# Minibinder variants against a uracil-DNA glycosylase-like protein

The target was a uracil-DNA glycosylase-like domain-containing protein from Erysipelotrichaceae.

Target sequence: MKATVKKVIHPLEAIYDEQSKVLILGSFPSVISRQDKMYYANKTNRFWSVMEALFNEEITDHALFCHKYHIAIWDVIRSCTIAGSSDSSIKNVKTNDIAGLVQKTNIKLIVTTGKKAATLYEQYIHLDIPHISLPSTSAANAKMKLEKLVNEYQKIKEVL

Starting binder sequence: DLDDLVAAQVLFFEALAEQFPDDEDLLFDFYNFMEEQMIKQGNDSPPIYVWEFDGLTFTFDADRKRVRITQ

In silico complex, binder last:
Amino acid sequence: MKATVKKVIHPLEAIYDEQSKVLILGSFPSVISRQDKMYYANKTNRFWSVMEALFNEEITDHALFCHKYHIAIWDVIRSCTIAGSSDSSIKNVKTNDIAGLVQKTNIKLIVTTGKKAATLYEQYIHLDIPHISLPSTSAANAKMKLEKLVNEYQKIKEVL
Amino acid sequence: DLDDLVAAQVLFFEALAEQFPDDEDLLFDFYNFMEEQMIKQGNDSPPIYVWEFDGLTFTFDADRKRVRITQ
């Protein structure tokens, strides 16, 4: 009785425009990202540090950076139910309209960040666009240091 | 305080990866738990933090920058 089951709904708009070429998908935004209305908002998450290193550029405006380099950001899950704060309790998944976003853009590559996002993508999304799975940038992926993450994420530049 | 929780998180993830290398669910579940603690965080800066999660006790010595995870 300690874990309350809650329906959660993705509160952020996708970052994209008609020129977006790479779509980066997580599974569902973290509690801090939902509170702050910002993708990868937790100070321990290395996502934006990885992007800065890839493009050798300080990022002060996330959306402007994404538009400049033709990167779209969203997540697989639109809504689900969860018990407490545990990712392993996620059920009743409804997905975001990834196909619709792809139709509005020039996406040539879909990237999932972390195993959960990749599994959900493969389970629910069936598009004729190349998909690759890259390591999670979360601090919870402690074995992947920043330098290794940057090296793995170089693959997104192949289509930009 | 928030700086303490950021430091603690990094140290705990390293410790979790060492002690429970094959339990990725534990690491990500603890991440979500710590995010909730960061949201609740006031300005208190105690010398020792203790959290209970998933049957484990997480202890952070803020003065020495050291952690322990015990059952």

All structures and binding effects here are model predictions, and experiments might show something different.

1. The first variant carried E35→N in helix 2 of the starting binder and was predicted to bind more weakly. The glutamate had hydrogen-bonded to target S30 and N42 and to the backbone of target V31 and I32. With asparagine, the binder could not be placed reliably, perhaps because a shorter, neutral side chain could not sustain this network. The starting design remained the running best.

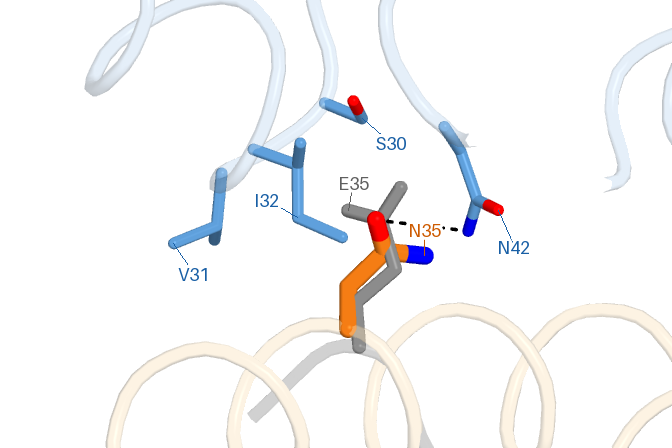
Binder E35→N, with the old side chain in gray, the new one in orange, and target S30, V31, I32 and N42 in blue. These views use one predicted model apiece and draw its polar contacts as dashes; some don't hold up in repeat predictions, and the text doesn't count them.

2. With Q9→T and F13→Q in helix 1, the modelled interface improved greatly. Binder position 9 still rested against target T44, and position 13 against target A139 and A140. Nearby, binder V10 gained contact with target T44, while binder Y31 gained a hydrogen bond to that threonine and shifted some packing from target N42 to A139. This adjustment may explain the gain, though neither substitution can be credited alone. Both were carried forward.

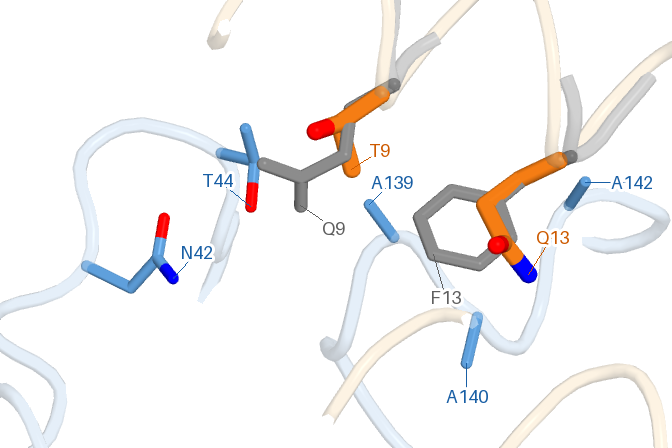
Binder Q9→T and F13→Q beside target N42, T44, A139 and A140.

3. The predicted effect of Y31→N in helix 2 was positive. Asparagine gave up the tyrosine's hydrogen bonds to target N42 and T44 and its contact with target A139, but stayed against target A140, which binder L27 now also reached. Removing the large ring may have let the helix settle better against this loop. The variant became the running best.

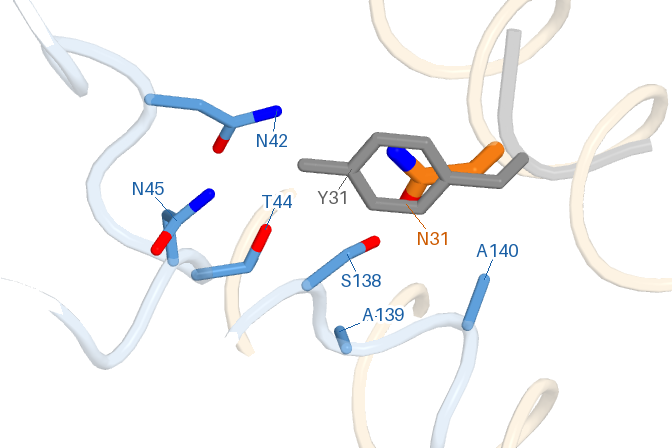
Binder Y31→N with target N42, T44, A139 and A140.

4. The modelled interface deteriorated sharply with E35→Q. Glutamine kept the packing against target I32 and N42 and the hydrogen bond to the target I32 backbone, but lost the bonds to target S30, V31 and N42. Binder D29 also left target S86. Since glutamine is about as long as glutamate, the site probably depends on the carboxylate, which accepts hydrogen bonds through both oxygens.

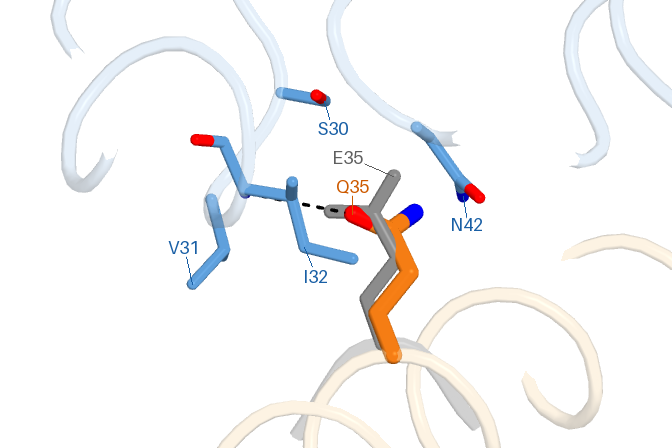
Binder E35→Q among target S30, V31, I32 and N42.

5. A variant combining F28→Y and D29→H in helix 2 was predicted to bind far more weakly. Binder F28 had lain against target S136 and A140, and binder D29 against target S86. The variant had no dependable bound arrangement, so contacts could not show whether the added hydroxyl, the exchange of an acid for an imidazole ring, or both were responsible.

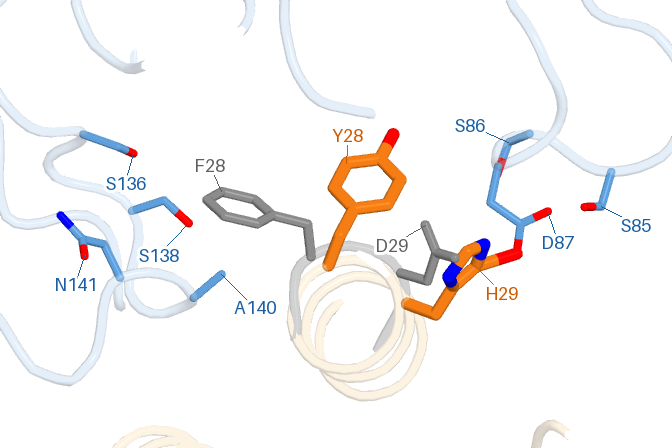
Binder F28→Y and D29→H near target S86, S136 and A140.

6. V6→R in helix 1 had a strongly negative predicted effect. Valine had packed against target K43 and T44, whereas arginine put a positive charge close to that lysine, and binder V10 lost contact with target T44. Charge repulsion and disturbed packing were the likely causes.

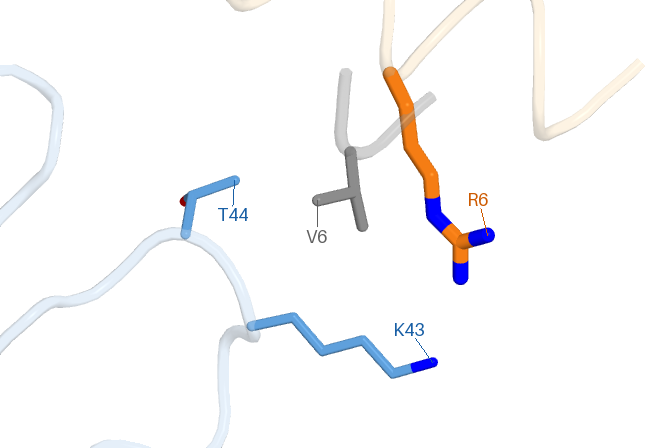
Binder V6→R next to target K43 and T44.

7. When N31→S and E35→F were made together, the modelled interface deteriorated severely. The binder's position became uncertain, leaving it unknown whether serine could replace asparagine against target A140. Phenylalanine cannot make the glutamate's hydrogen bonds, a plausible cause given the earlier single substitutions at binder position 35.

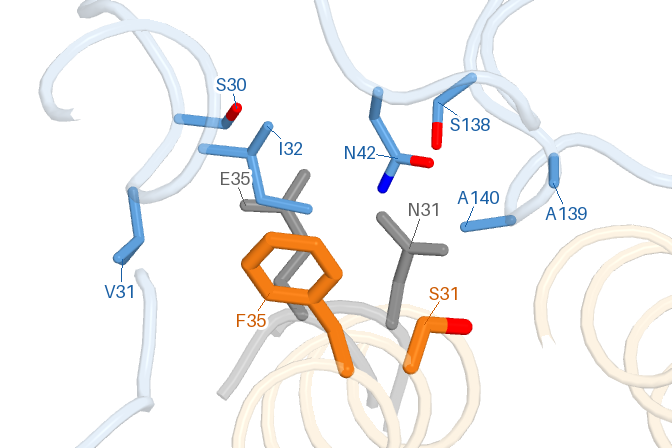
Binder N31→S and E35→F, laid onto the earlier design's pose, with target S30, I32, N42 and A140.

8. Pairing E14→Y in helix 1 with E35→W in helix 2 gave a variant predicted to bind much more weakly. No reliable complex emerged. In the running best, binder E14 only grazed target A142 and K145, so putting a bulky indole into the polar site of binder E35 seemed the likelier cause, although the effects were not separated.

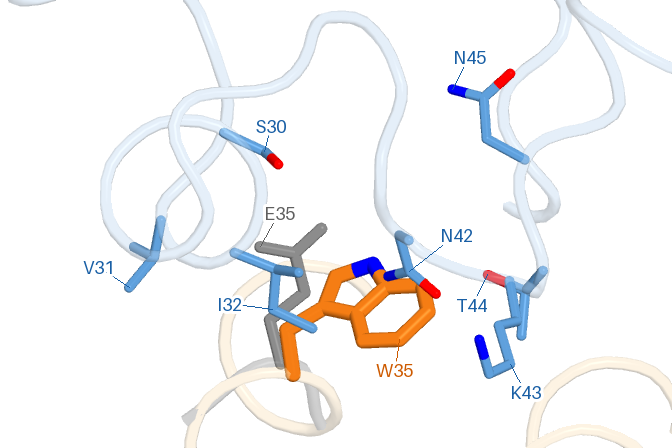
Binder E35→W, laid onto the earlier design's pose, with target S30, V31, I32 and N42.

9. For V10→K with E35→Q, the predicted effect was strongly negative. Valine had touched target T44, but lysine found no stable partner, and binder V6 lost its packing against target K43. The glutamine hydrogen-bonded only to target S30 this time, while lying against target V31, I32 and N42. Again the amide occupied the site without reproducing the carboxylate's network.

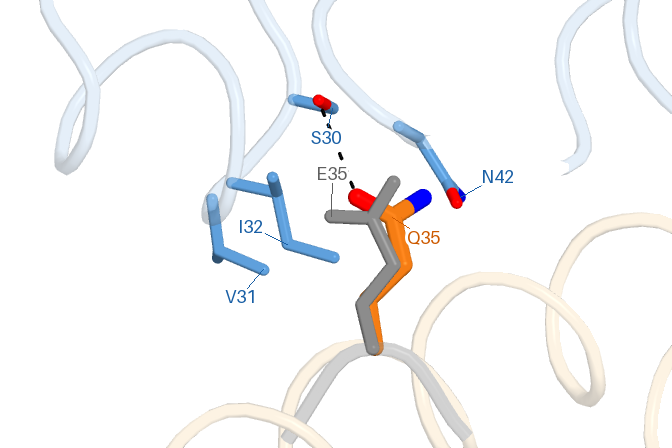
Binder E35→Q facing target S30, V31, I32 and N42.

10. The helix 2 substitutions F28→L and I39→S made the modelled interface deteriorate. Phenylalanine had covered target S136 and A140, while leucine only brushed the alanine. Isoleucine had packed against V31, I32 and Q35 in a target helix, which serine scarcely reached. Both smaller side chains gave up packing, and either could account for the result.

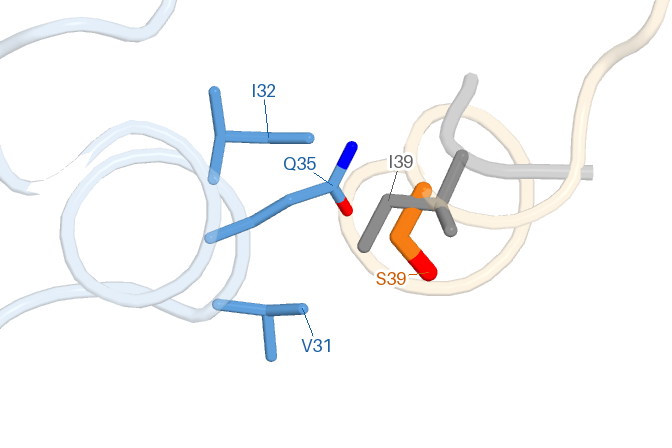
Binder I39→S opposite target V31, I32 and Q35.

11. With L2→Q and Q13→L in helix 1, the binder was predicted to bind more tightly. Binder position 2 lost only a marginal contact with target K43, and position 13 stayed against target A139 and A140. Leucine may suit those alanine methyl groups better than a polar amide, although its contribution was not isolated. Both substitutions entered the running best.

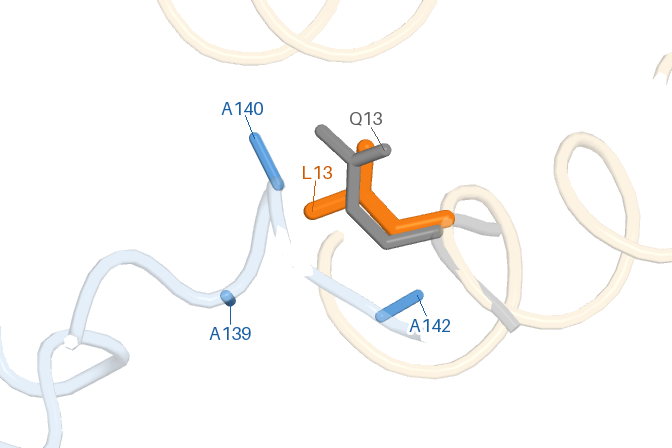
Binder Q13→L beside target A139, A140 and A142.

12. D29→T and M38→N in helix 2 had a large negative predicted effect. The new side chains kept their respective partners, target S86 and I32. Binder E24 gained packing against target K115, while binder L27 lost target A140. These modest changes did not readily explain the size of the effect, though asparagine is probably a poorer partner for isoleucine than methionine is.

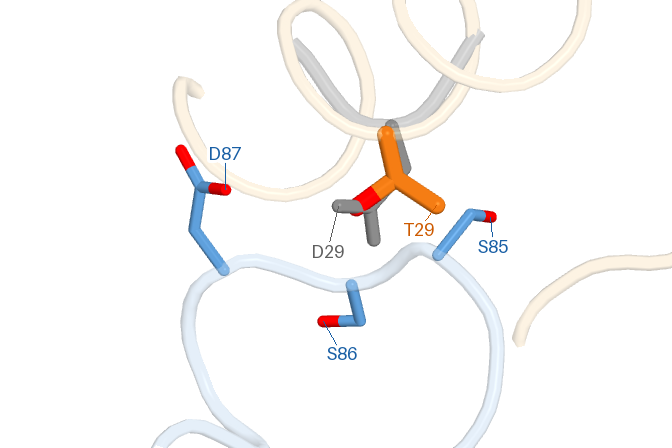
Binder D29→T with target S85, S86 and D87.

13. V6→S left predicted binding about the same. Serine made only glancing contact with target K43 and T44, where valine had packed, and binder T9 lost target T44. A new salt bridge from binder D3 to target K43, and packing of binder N32 against target S85, may have compensated. The running best kept valine.

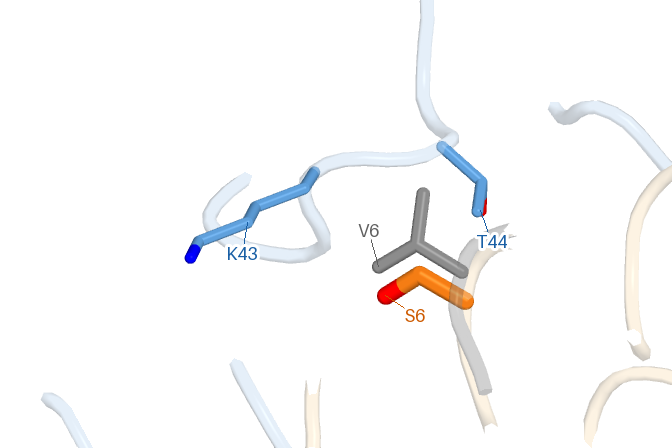
Binder V6→S next to target K43 and T44.

14. The variant bearing D29→V and E35→R was predicted to bind far more weakly. It could not be positioned with confidence, so the fate of the contact between binder position 29 and target S86 was unknown. Arginine is positive and donates hydrogen bonds, making it a probable mismatch for the target backbone groups that had engaged the glutamate.

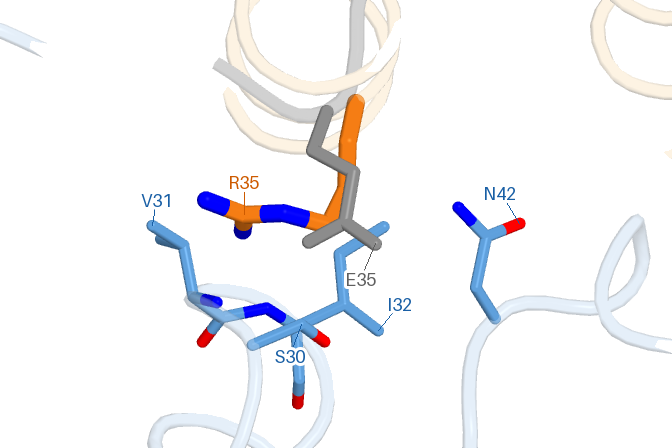
Binder E35→R, laid onto the earlier design's pose, with target S30, V31, I32 and N42.

15. After L13→F and N31→H, the modelled interface deteriorated greatly. Phenylalanine still met target A139 and A140, and histidine still met target A140. However, binder L27 lost that alanine and binder E35 no longer packed against target N42. The larger rings may have crowded the alanine loop, but their separate effects were unresolved.

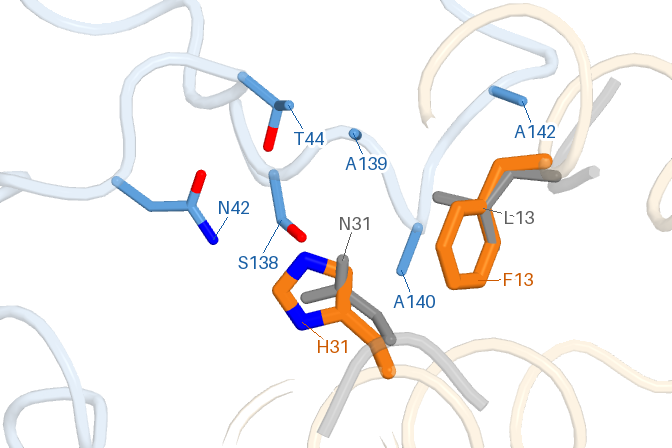
Binder L13→F and N31→H around target N42, A139 and A140.

16. The predicted effect of E24→Y in helix 2 was roughly neutral. Glutamate had formed salt bridges with target K115 and K143, and tyrosine made no lasting contact. Those bridges apparently contributed little overall, as is common when water competes for charged groups. The running best retained glutamate.

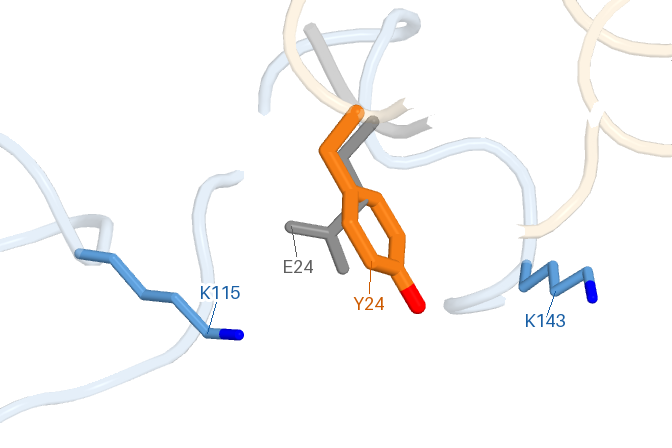
Binder E24→Y near target K115 and K143.

17. Combining F28→L with N31→T gave a variant predicted to bind much more weakly. Phenylalanine's packing against target S136, A140 and N141 dwindled to light contact with target D87 and A140, and threonine only skimmed target S138 and A140. Binder V10 and L27 lost their packing, and binder E35 lost its bond to the target I32 backbone. Poorer contact in the middle of helix 2 may have loosened the wider interface.

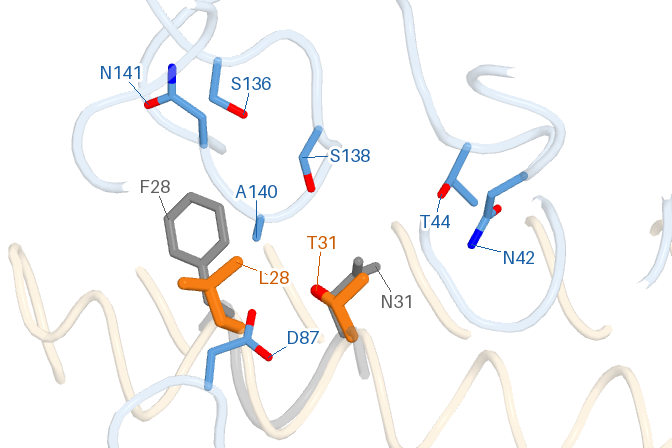
Binder F28→L and N31→T with target D87, S136, S138, A140 and N141.

18. E36→L and I39→W in helix 2 had a negative predicted effect. Leucine packed against target V31, which glutamate had hardly reached. Tryptophan kept contact with target V31 and Q35 and hydrogen-bonded to the latter, but lost target I32. Binder E35 also lost its bond to the target I32 backbone, suggesting that the added contacts did not make up for disturbing this site.

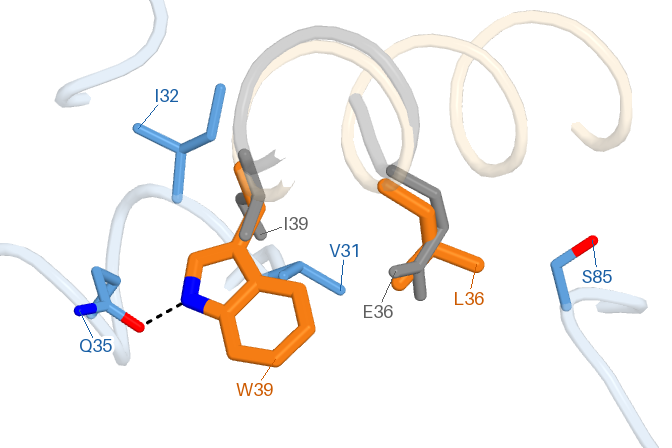
Binder E36→L and I39→W alongside target V31, I32 and Q35.

The best design overall was variant 11, which differed from the start by L2→Q, Q9→T, F13→L and Y31→N. It was predicted to bind far more tightly than the starting design, and its interface was modelled with confidence.

Final binder sequence: DQDDLVAATVLFLEALAEQFPDDEDLLFDFNNFMEEQMIKQGNDSPPIYVWEFDGLTFTFDADRKRVRITQ

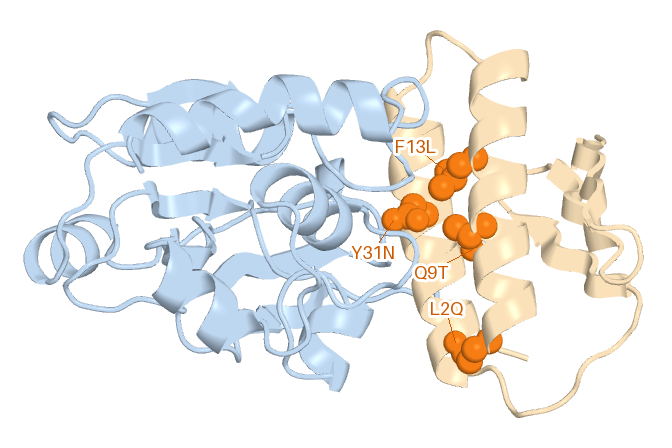
The whole final complex, with the target in pale blue, the binder in pale orange and side chains that differ from the start as orange spheres.

The predictions most consistently favored glutamate at binder position 35, hydrogen-bonded to target S30, N42 and the backbone of V31 and I32. Every variant that replaced it fared worse, even with glutamine. Beside it, they favored hydrophobic binder M38 and I39 against the target helix carrying I32. Variants with smaller polar residues at these positions, or tryptophan at 39, lost ground, although each carried another substitution.

Against the target loop around A139 and A140, the favored binder combination was L13, L27, F28 and N31: aliphatic side chains, a phenyl ring and a compact amide. Asparagine outperformed tyrosine at position 31 despite giving up hydrogen bonds, while the preferences at 13 and 28 rested on paired substitutions. The best design also kept binder D29 against target S86, and binder N32, which was never varied, hydrogen-bonded to target D87 and the S85 backbone.

Near target K43 and T44, the predictions favored small, uncharged side chains such as binder V6, T9 and V10, with serine tolerated at 6. The salt bridges of binder E24 appeared dispensable. The changes they argued against were replacing binder E35, placing a positive charge beside target K43, and thinning the packing supplied by binder F28 and I39.